# Side-chain substitutions in an antibody Fv modelled against a DUF1677 family protein

Target, a DUF1677 family protein from flowering plants (possibly a single domain): MEDTQVVECRCCGMWEECTMDYIKRVKDQFGGVWVCGLCAEAIKDEQLRLGVEREAAMLVHAKFREIASVDPTIRIAQSLLQLLKKMISSSNANS

Starting antibody Fv: VH: EVQLVQSGAEVKKPGASVKVSCKASGYDFDSPSSHWVRQAPGQGLEWMGRIDLDFGGTNYAQKFQGRVTMTRDTSISTAYMELSRLRSDDTAVYYCARVGLVYWGQGTLVTVSS VL: QSVLTQPPSVSEAPRQRVTISCSGSSSKIASLNIHWYQQLPGKAPKLLIYYNNKRLAGVSDRFSGSKSGTSASLAISGLQSEDEADYYCAASDSGNSYWVFGGGTKLTVL

The two are predicted to dock like this:
């Protein structure tokens, strides 16, 4: 009866078979992309703690997956964290 | 309804390079990664690597490090795998796969012979 | 060879049950999730079981997966002739950044 699809989390790369209704609801909450339950909770927590819009929290969280996917050195990770800190500071200035 | 359509079979000489394409179609295909897996005749599956379609980051199996390059063109929903310095034991069917390894292309036979 | 070890072949009579093992030998594999694929001759692999024991929709409940430590199993009950295929276990890390396949197991239904 209910259609399903396998989807991949935009942040951590885990994948799961979900109903189309659930996928749509998650995409509506997260800027048109699907994220898994763990990443969704982490993004909401960061959104509350940092006082930023959800899109900014998602961007910060997604950068962890990029770091893992390129097997970065400590210096690359430090550079990316510096960039993310600037983005968070800019979002807070607009709130 | 998800379809991954790969480029056609190739015959190459040792020392050459091959570039295989994989075009995704069928519906709003929301997957950030594309994988490549090969299978030599009569042999098992061998994961070669992946590319992150959003950020361009790659992870290659150590066996292929230095010989494989994965790229993408998101404007045409296409991923590419290029293997250089080909040898006869690179003869295999090369598959692309998306959403982890759930959706698979039809495979591309690459034959390397002198 | 593969860091995931499977028996090269297994065989069993129709309507019986068979188990295909998949063993890890590396500490990197111990914390990974196991997936199972069926490959019919001349076809691309088809996912049956993912994340150790989850069955994809449309896959018969005759297929089940389990994992204990660095060892995993695919069980097929009520064997049918169309179950004759090659079966591969695969492991992935939590970010899907690295994958490895087992050597594969040829299932024959006598």
């Amino acid at each position: 009866m209910e259609d399903t699809q396998v989807v991949e989390c935009r942040c951590c790369g885990m994948w799961e078979e979900c109903t189309m209704d659930y996928i749509k609801r998650v995409k509506d909450q997260f800027g048109g992309v699907w994220v898994c339950g763990l990443c969704a909770e982490a993004i909401k927590d960061e959104q509350l703690r940092l006082g930023v819009e959800r899109e900014a929290a998602m961007l910060v969280h997604a950068k962890f997956r990029e770091i893992a996917s390129v097997d970065p050195t400590i210096r690359i990770a430090q550079s990316l964290l510096q960039l993310l800190k600037k983005m968070i500071s800019s979002s807070n200035a607009n709130s | 309804e998800v379809q991954l359509v790969q480029s056609g079979a190739e015959v190459k000489k040792p020392g050459a390079s091959v570039k295989v394409s994989c075009k995704a179609s069928g519906y709003d295909f929301d997957s950030p990664s594309s994988h490549w897996v090969r299978q030599a005749p009569g042999q098992g599956l061998e994961w070669m690597g992946r590319i992150d379609l959003d950020f361009g980051g790659t992870n290659y199996a150590q066996k292929f490090q230095g010989r494989v390059t994965m790229t993408r063109d998101t404007s045409i929903s296409t991923a590419y795998m290029e293997l250089s310095r080909l040898r006869s034991d690179d003869t295999a069917v090369y598959y692309c796969a998306r959403v982890g390894l759930v959706y698979w292309g039809q495979g591309t036979l690459v034959t390397v012979s002198s | 060879q593969s860091v995931l070890t499977q028996p090269p072949s297994v065989s069993e009579a129709p309507r019986q049950r068979v188990t295909i093992s998949c063993s890890g030998s590396s500490s990197k594999i111990a914390s990974l999730n196991i997936h199972w694929y069926q490959q019919l001759p001349g076809k691309a692999p088809k996912l049956l079981i993912y994340y150790n024991n989850k069955r994809l929709a449309g896959v018969s409940d005759r297929f089940s997966g389990s994992k204990s430590g660095t060892s995993a199993s695919l069980a097929i009950s009520g064997l049918q002739s169309e179950d004759e295929a090659d079966y591969y276990c695969a492991a992935s890390d939590s970010g899907n950044s690295y994958w490895v396949f087992g050597g594969g197991t040829k299932l024959t239904v006598l």

The site combined strand residues (Val6, Glu8, Trp15, Glu17), a loop bearing Arg10, and a helical face (Ala62, Glu66, Ser69). In the starting model, the heavy chain (HC) covered Glu8, Arg10 and the helix, while the light chain (LC) gathered mainly around Trp15 and Glu17. Binder residues are marked HC or LC, and unmarked residues belong to the target. Numbering is sequential along each chain.

All structures and binding outcomes were computed, and none was tested experimentally. Each mutant was built on, and compared with, the current lead, meaning the best design up to that point.

## 1. HC Gly57 to Thr and LC Trp99 to Phe

HC Gly57 in CDR-H2 only grazed Ser69, and LC Trp99 in CDR-L3 rested against Trp15. Predicted affinity improved, and the mutant became the current lead.

HC Thr57 lay against Glu66 and hydrogen-bonded to it, while LC Phe99 kept the Trp15 contact. Nearby, HC Phe55 reached Lys63, and HC Asp52 lost its salt bridge to Arg65. A hydroxyl suits a carboxylate, but neither substitution was tested alone, so the gain could not be assigned.

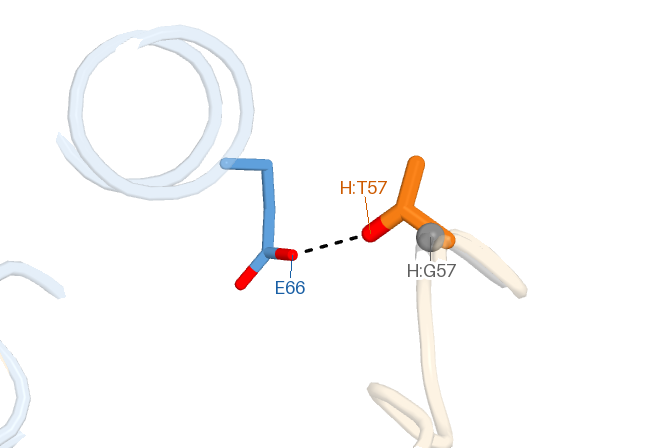
HC Gly57 to Thr beside Glu66, with the old binder laid onto the new pose, the old side chain in gray, the new in orange and target residues in blue. In every panel, a dashed line is a polar contact in that particular model; some don't hold up in repeat predictions, and the text doesn't count them.

## 2. HC Gly100 to Asp

HC Gly100 in CDR-H3 made marginal contact with Glu8 and Trp15. With Asp here, modelled engagement was impaired, and the substitution was dropped.

The new side chain touched and hydrogen-bonded to Trp15 but brought a negative charge close to Glu8. Repulsion, perhaps with crowding, probably outweighed the added bond.

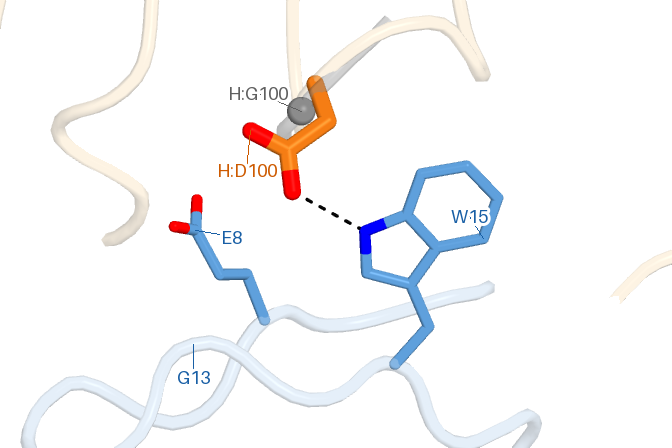
HC Gly100 to Asp with Glu8, Gly13 and Trp15.

## 3. HC Asp52 to Asn

In the current lead, HC Asp52 of CDR-H2 lay against the similarly charged Glu66. The mutant's predicted hold on the target was firmer, and it took over as lead.

HC Asn52 stayed against Glu66 and hydrogen-bonded to it, and HC Arg50 gained a hydrogen bond to Ser69. The amide likely helped by replacing a repelling charge with a donor of nearly the same shape.

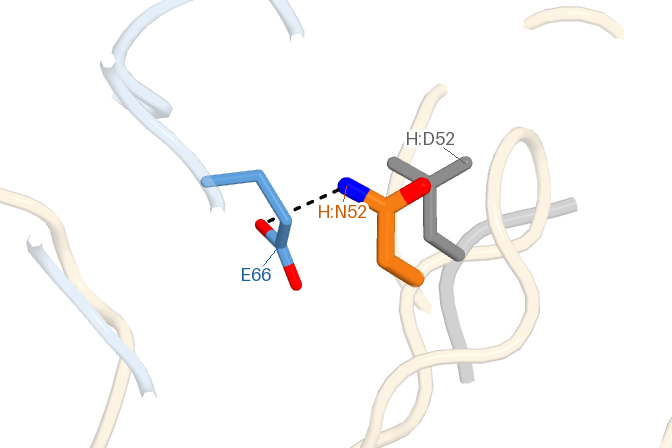
HC Asp52 to Asn beside Glu66.

## 4. HC Asp30 to Tyr and LC Tyr50 to Arg

HC Asp30 in CDR-H1 formed a salt bridge with Arg10 and touched Val33, while the framework residue LC Tyr50 leaned on Trp15. Computed affinity was neither raised nor lowered, and the lead stood.

HC Tyr30 gave up the salt bridge but lay against Arg10 and Val33. LC Arg50 kept the Trp15 contact and paired with Glu16. The two changes may have offset each other, or both may have been neutral.

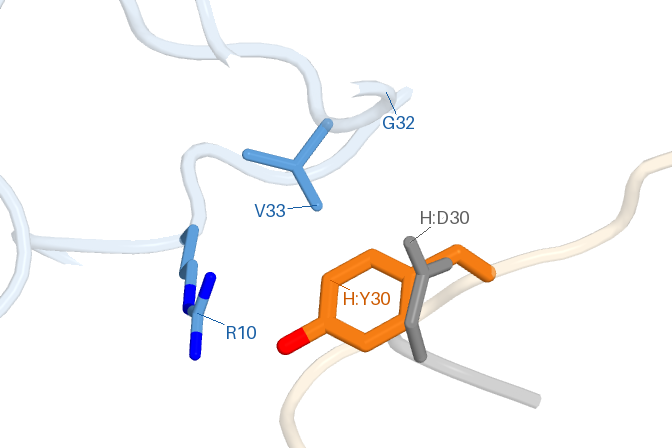
HC Asp30 to Tyr with Arg10, Gly32 and Val33.

## 5. HC Phe55 to Ser

HC Phe55 in CDR-H2 covered Leu59, Ala62, Lys63 and Glu66 on the helix. With Ser, the binder was predicted to bind less tightly, so Phe was retained.

HC Ser55 made no lasting target contact. HC Asn52 also lost Glu66, and HC Arg50 lost its bond to Ser69. The ring probably both buried nonpolar helix surface and held the loop where its polar neighbours could bond.

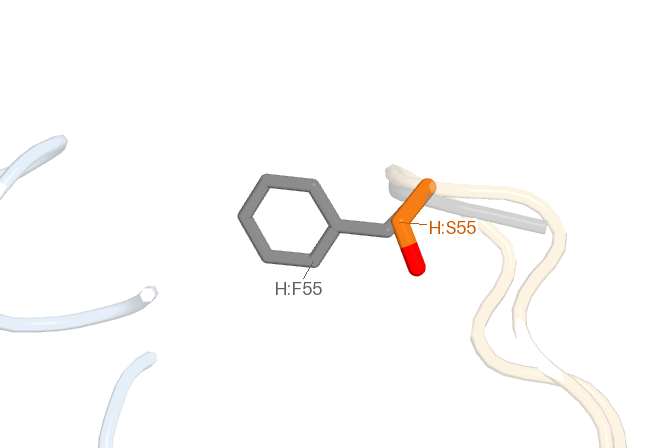
HC Phe55 to Ser, with the old binder laid onto the new pose and no target residue close enough to draw.

## 6. LC Ser97 to Thr

LC Ser97 in CDR-L3 just brushed Ser69. Predicted affinity was maintained with Thr, and the lead was unchanged.

LC Thr97 sat more closely against Ser69, while HC Arg50 lost its hydrogen bond to that residue. Any benefit from the added methyl group was apparently small or cancelled.

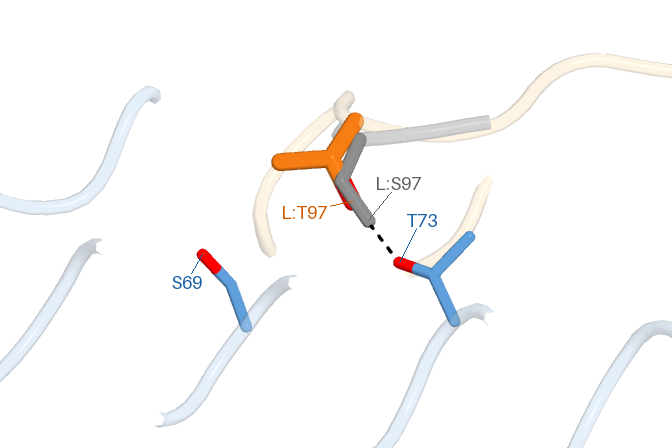
LC Ser97 to Thr with Ser69 and Thr73, the old binder laid onto the new pose.

## 7. HC Pro32 to Lys

HC Pro32 in CDR-H1 rested against Glu8 and Arg10. Modelled engagement was enhanced with Lys, and this mutant became the current lead.

HC Lys32 kept those contacts, reached Cys11 and hydrogen-bonded to its backbone, and formed a salt bridge with Glu66. Its own backbone bonded to Glu8, although HC Ser31 and HC Ser33 lost their bonds to that residue. The long, positive side chain likely succeeded by linking the target's loop to its helix, and removing proline also freed a backbone NH.

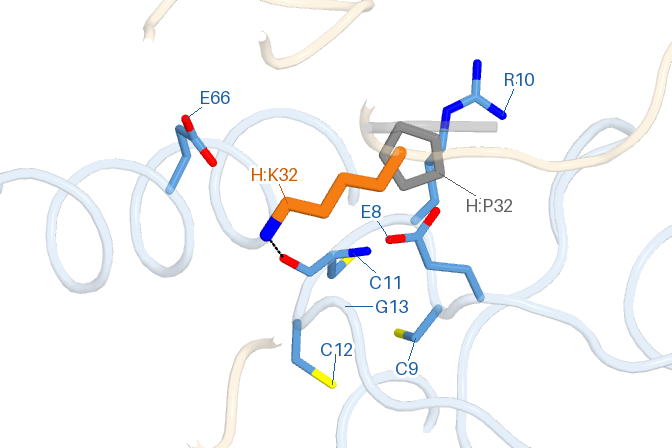
HC Pro32 to Lys with Glu8 through Gly13 and Glu66.

## 8. HC Gly100 to Tyr

HC Gly100 now hydrogen-bonded to Glu8 through its backbone. Against the current lead, the Tyr mutant's predicted hold was looser, and Gly stayed.

HC Tyr100 preserved that bond and pressed against Trp15. However, LC Tyr51 lost its bond to the Trp15 backbone, and LC Asn96 lost both Gly13 and Trp15, despite new contacts for HC Asp30 and HC Tyr103. Since Asp had also fared worse, the position probably had little room for a side chain.

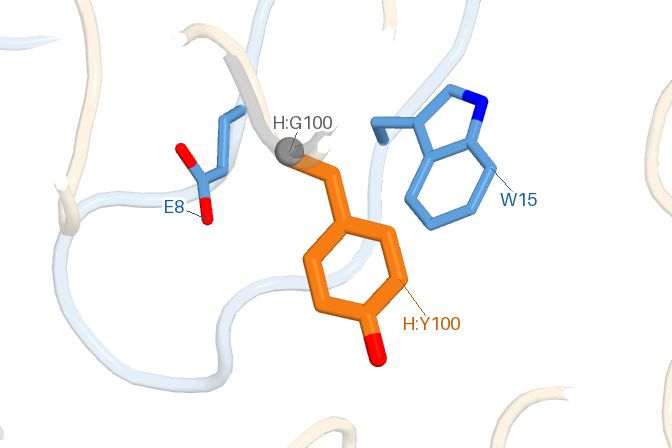
HC Gly100 to Tyr with Glu8 and Trp15.

## 9. LC Phe99 to Leu

LC Phe99 was one of several residues surrounding Trp15. Leu neither raised nor lowered computed affinity and was not adopted.

LC Leu99 had no persistent target contact. The ring therefore seemed dispensable, perhaps because other residues still enclosed Trp15.

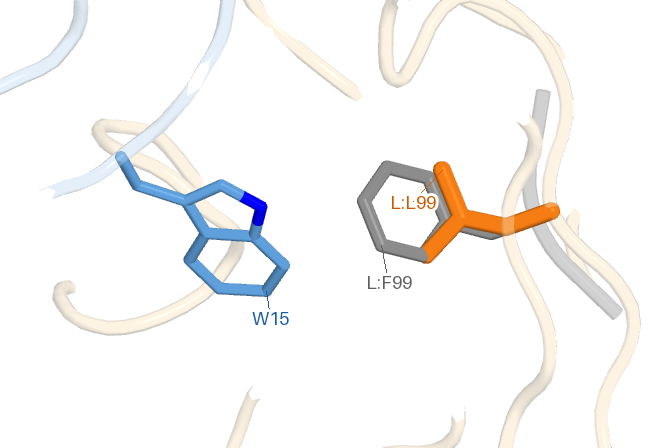
LC Phe99 to Leu near Trp15.

## 10. LC Phe99 to Tyr

The same Phe ring, lying against Trp15, was given a hydroxyl. The mutant was predicted to bind just as tightly, leaving the lead in place.

LC Tyr99 hydrogen-bonded to Trp15 instead of stacking against it, and HC Ser33 and HC Tyr103 gained bonds to Glu8 and Val6, respectively. These additions brought no evident advantage, again suggesting a tolerant position.

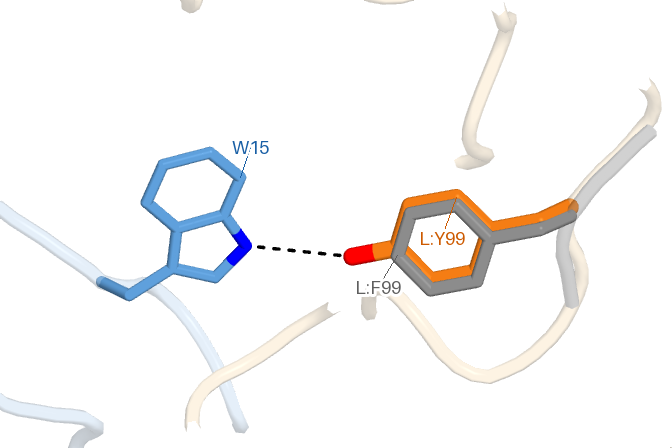
LC Phe99 to Tyr near Trp15.

## 11. LC Tyr51 to Met and LC Ser94 to Tyr

LC Tyr51 in CDR-L2 touched Trp15 and hydrogen-bonded to its backbone, while LC Ser94 in CDR-L3 skimmed Cys12. Predicted affinity was maintained, and neither substitution was kept.

LC Met51 retained the nonpolar contact without the bond, and LC Tyr94 only grazed Gly13 and Met14. HC Val99 gained a backbone bond to Trp15, which may have compensated.

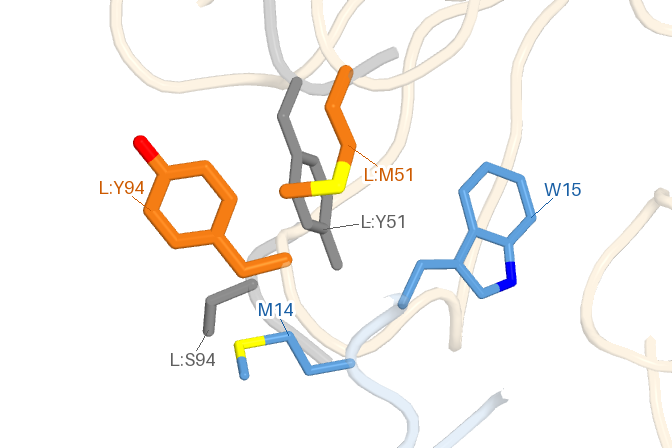
LC Tyr51 to Met and LC Ser94 to Tyr with Met14 and Trp15.

## 12. HC Val99 to Ala

HC Val99 in CDR-H3 lay along Val6, Val7 and Glu8. Modelled engagement was preserved with Ala, and the lead remained.

HC Ala99 made only faint contacts. New bonds from HC Ser33 to Glu8 and HC Tyr103 to Val6, plus contact between HC Asp54 and Arg10, possibly made up for the lost surface.

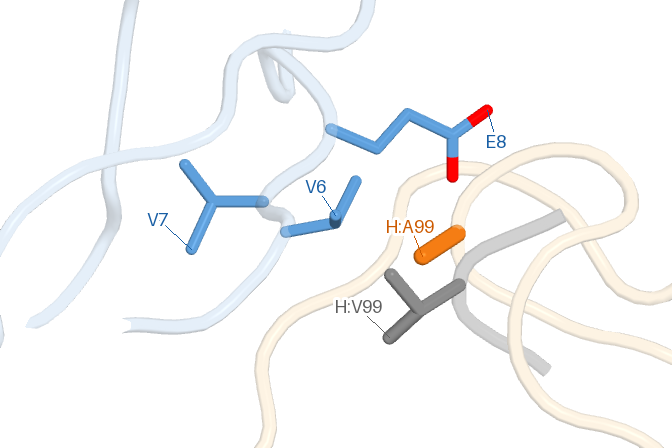
HC Val99 to Ala with Val6, Val7 and Glu8.

## 13. LC Arg55 to Lys

LC Arg55 in CDR-L2 was at the edge of contact with Glu17. The mutant's predicted hold was neither firmer nor looser, so Arg was kept.

LC Lys55 was equally peripheral, consistent with a charge-conserving exchange where neither residue formed a salt bridge.

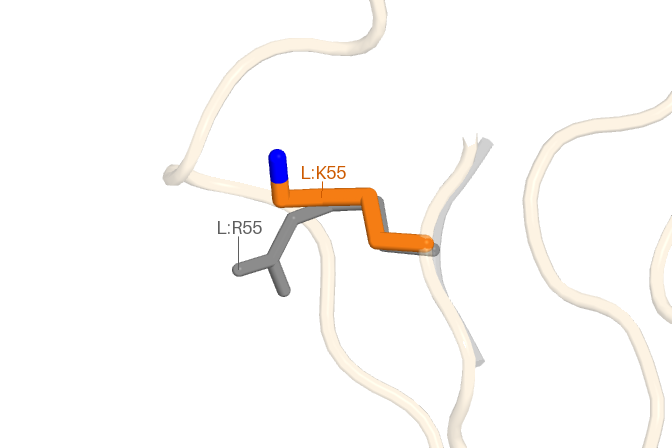
LC Arg55 to Lys, with no target residue close enough to draw.

## 14. LC Ser31 to Gly and LC Ser97 to Thr

LC Ser31 in CDR-L1 had no regular target contact, and LC Ser97 brushed Ser69. Computed affinity stayed level, and the pair was not carried forward.

LC Gly31 remained out of contact and LC Thr97 stayed marginal, while HC Asn59 lost its bond to the Ser69 backbone. Both positions were probably too peripheral to matter much.

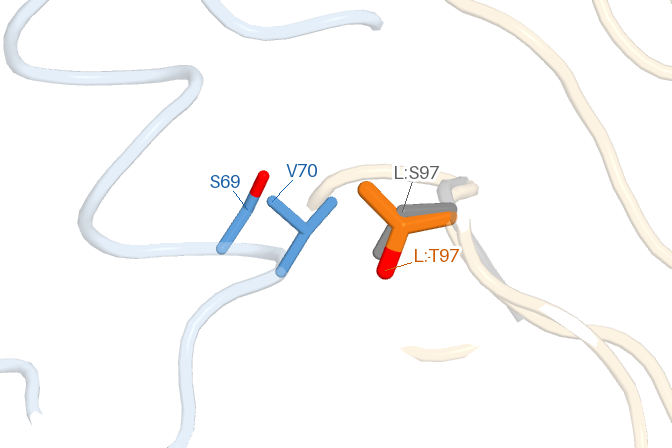
LC Ser97 to Thr with Ser69 and Val70.

## 15. LC Ser97 to Thr

LC Ser97, lightly touching Ser69, was again replaced alone, this time in the lead carrying HC Lys32. The binder was predicted to bind about as tightly, and Ser was retained.

LC Thr97 made only slight contact. HC Asn59 again lost its bond to Ser69, and HC Tyr103 gained one to Val6. Thr thus appeared neutral in both backgrounds.

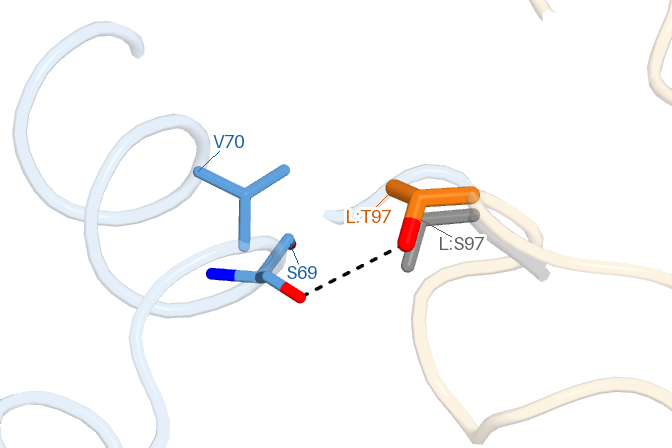
LC Ser97 to Thr near Ser69 and Val70.

## 16. LC Asn96 to Val

LC Asn96 in CDR-L3 hydrogen-bonded to the Gly13 backbone and touched Trp15. Predicted affinity held steady, and the lead did not change.

LC Val96 lay against Gly13 without bonding, and LC Tyr51 lost its bond to Trp15. HC Ser31 and HC Ser33 bonded to Glu8 and HC Val99 reached Trp15, so HC gains may have balanced LC losses.

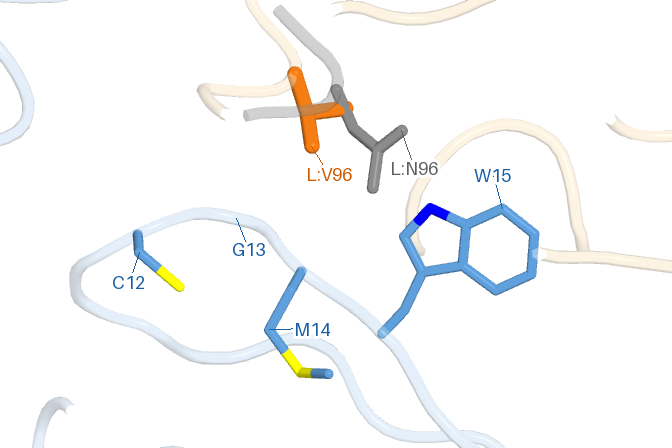
LC Asn96 to Val with Cys12, Gly13, Met14 and Trp15.

## 17. HC Val102 to Ile

HC Val102 in CDR-H3 sat against Val6 and Trp15. Modelled engagement was preserved with Ile, which was not adopted.

HC Ile102 touched the same residues. LC Tyr50 and LC Leu56 replaced HC Val99 against Val6, and LC Ala57 lost its backbone bond to Glu17. The extra carbon seemed to redistribute contacts without net benefit.

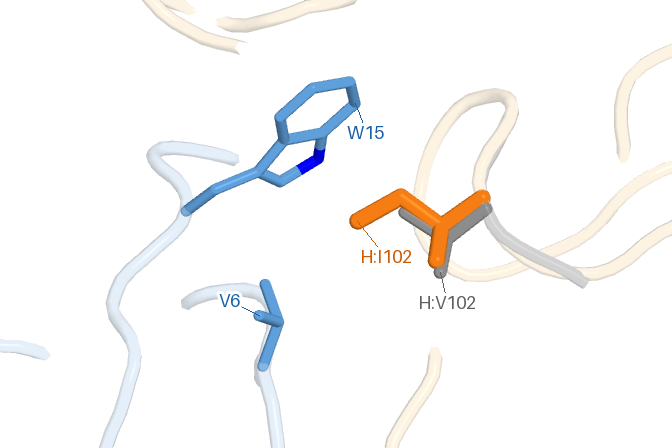
HC Val102 to Ile with Val6 and Trp15, the old binder laid onto the new pose.

## 18. LC Ser97 to Asn

LC Ser97, on the fringe of Ser69, was exchanged for an amide. The predicted hold was no firmer or looser, and the lead stood.

LC Asn97 stayed marginal. HC Asp30 paired with Lys27 and HC Asp54 touched Arg10, while HC Lys32 lost its packing against Cys11. The local contacts did not explain these distant shifts.

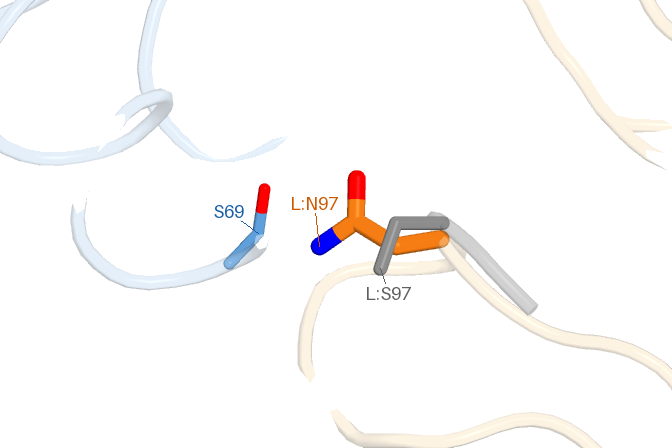
LC Ser97 to Asn near Ser69.

## The final design and what the target favored

The best design was mutant 7, which carried HC Pro32 to Lys, HC Asp52 to Asn, HC Gly57 to Thr and LC Trp99 to Phe. Its predicted binding was far better than that of the starting Fv, and its interface was modelled with confidence.

Final sequence: VH: EVQLVQSGAEVKKPGASVKVSCKASGYDFDSKSSHWVRQAPGQGLEWMGRINLDFGTTNYAQKFQGRVTMTRDTSISTAYMELSRLRSDDTAVYYCARVGLVYWGQGTLVTVSS VL: QSVLTQPPSVSEAPRQRVTISCSGSSSKIASLNIHWYQQLPGKAPKLLIYYNNKRLAGVSDRFSGSKSGTSASLAISGLQSEDEADYYCAASDSGNSYFVFGGGTKLTVL

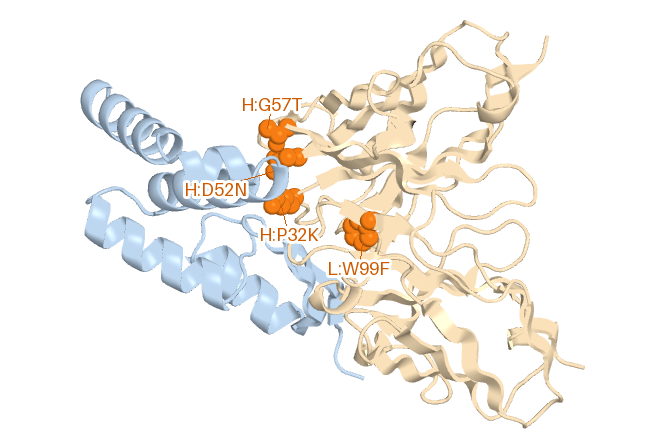
The whole final complex, with the target in pale blue, the binder in pale orange and side chains that differ from the start as orange spheres.

The predictions favored positive charge and hydrogen-bond donors around Glu66. HC Lys32 and HC Arg50 formed salt bridges to it, while HC Asn52 and HC Thr57 supplied hydrogen bonds. Of these, Lys32 and Asn52 in the HC were each shown to help on their own. The adjacent helix surface favored a large nonpolar side chain, provided by HC Phe55. Arg10 was met by the acidic HC Asp30 and HC Asp54, although the former was replaceable in a double mutant.

On the strands, the models favored Gly at HC 100, with its backbone bonded to Glu8. Val6 and Trp15 suited a nonpolar residue at HC 102, either Val or Ile. LC His35, LC Tyr50, LC Tyr51 and LC Phe99 surrounded Trp15, but this region tolerated several substitutions, and changes at the peripheral LC 55 and LC 97 gained nothing. The predictions argued against acidic side chains next to Glu8 or Glu66, added bulk at HC 100, and a small polar residue in place of HC Phe55.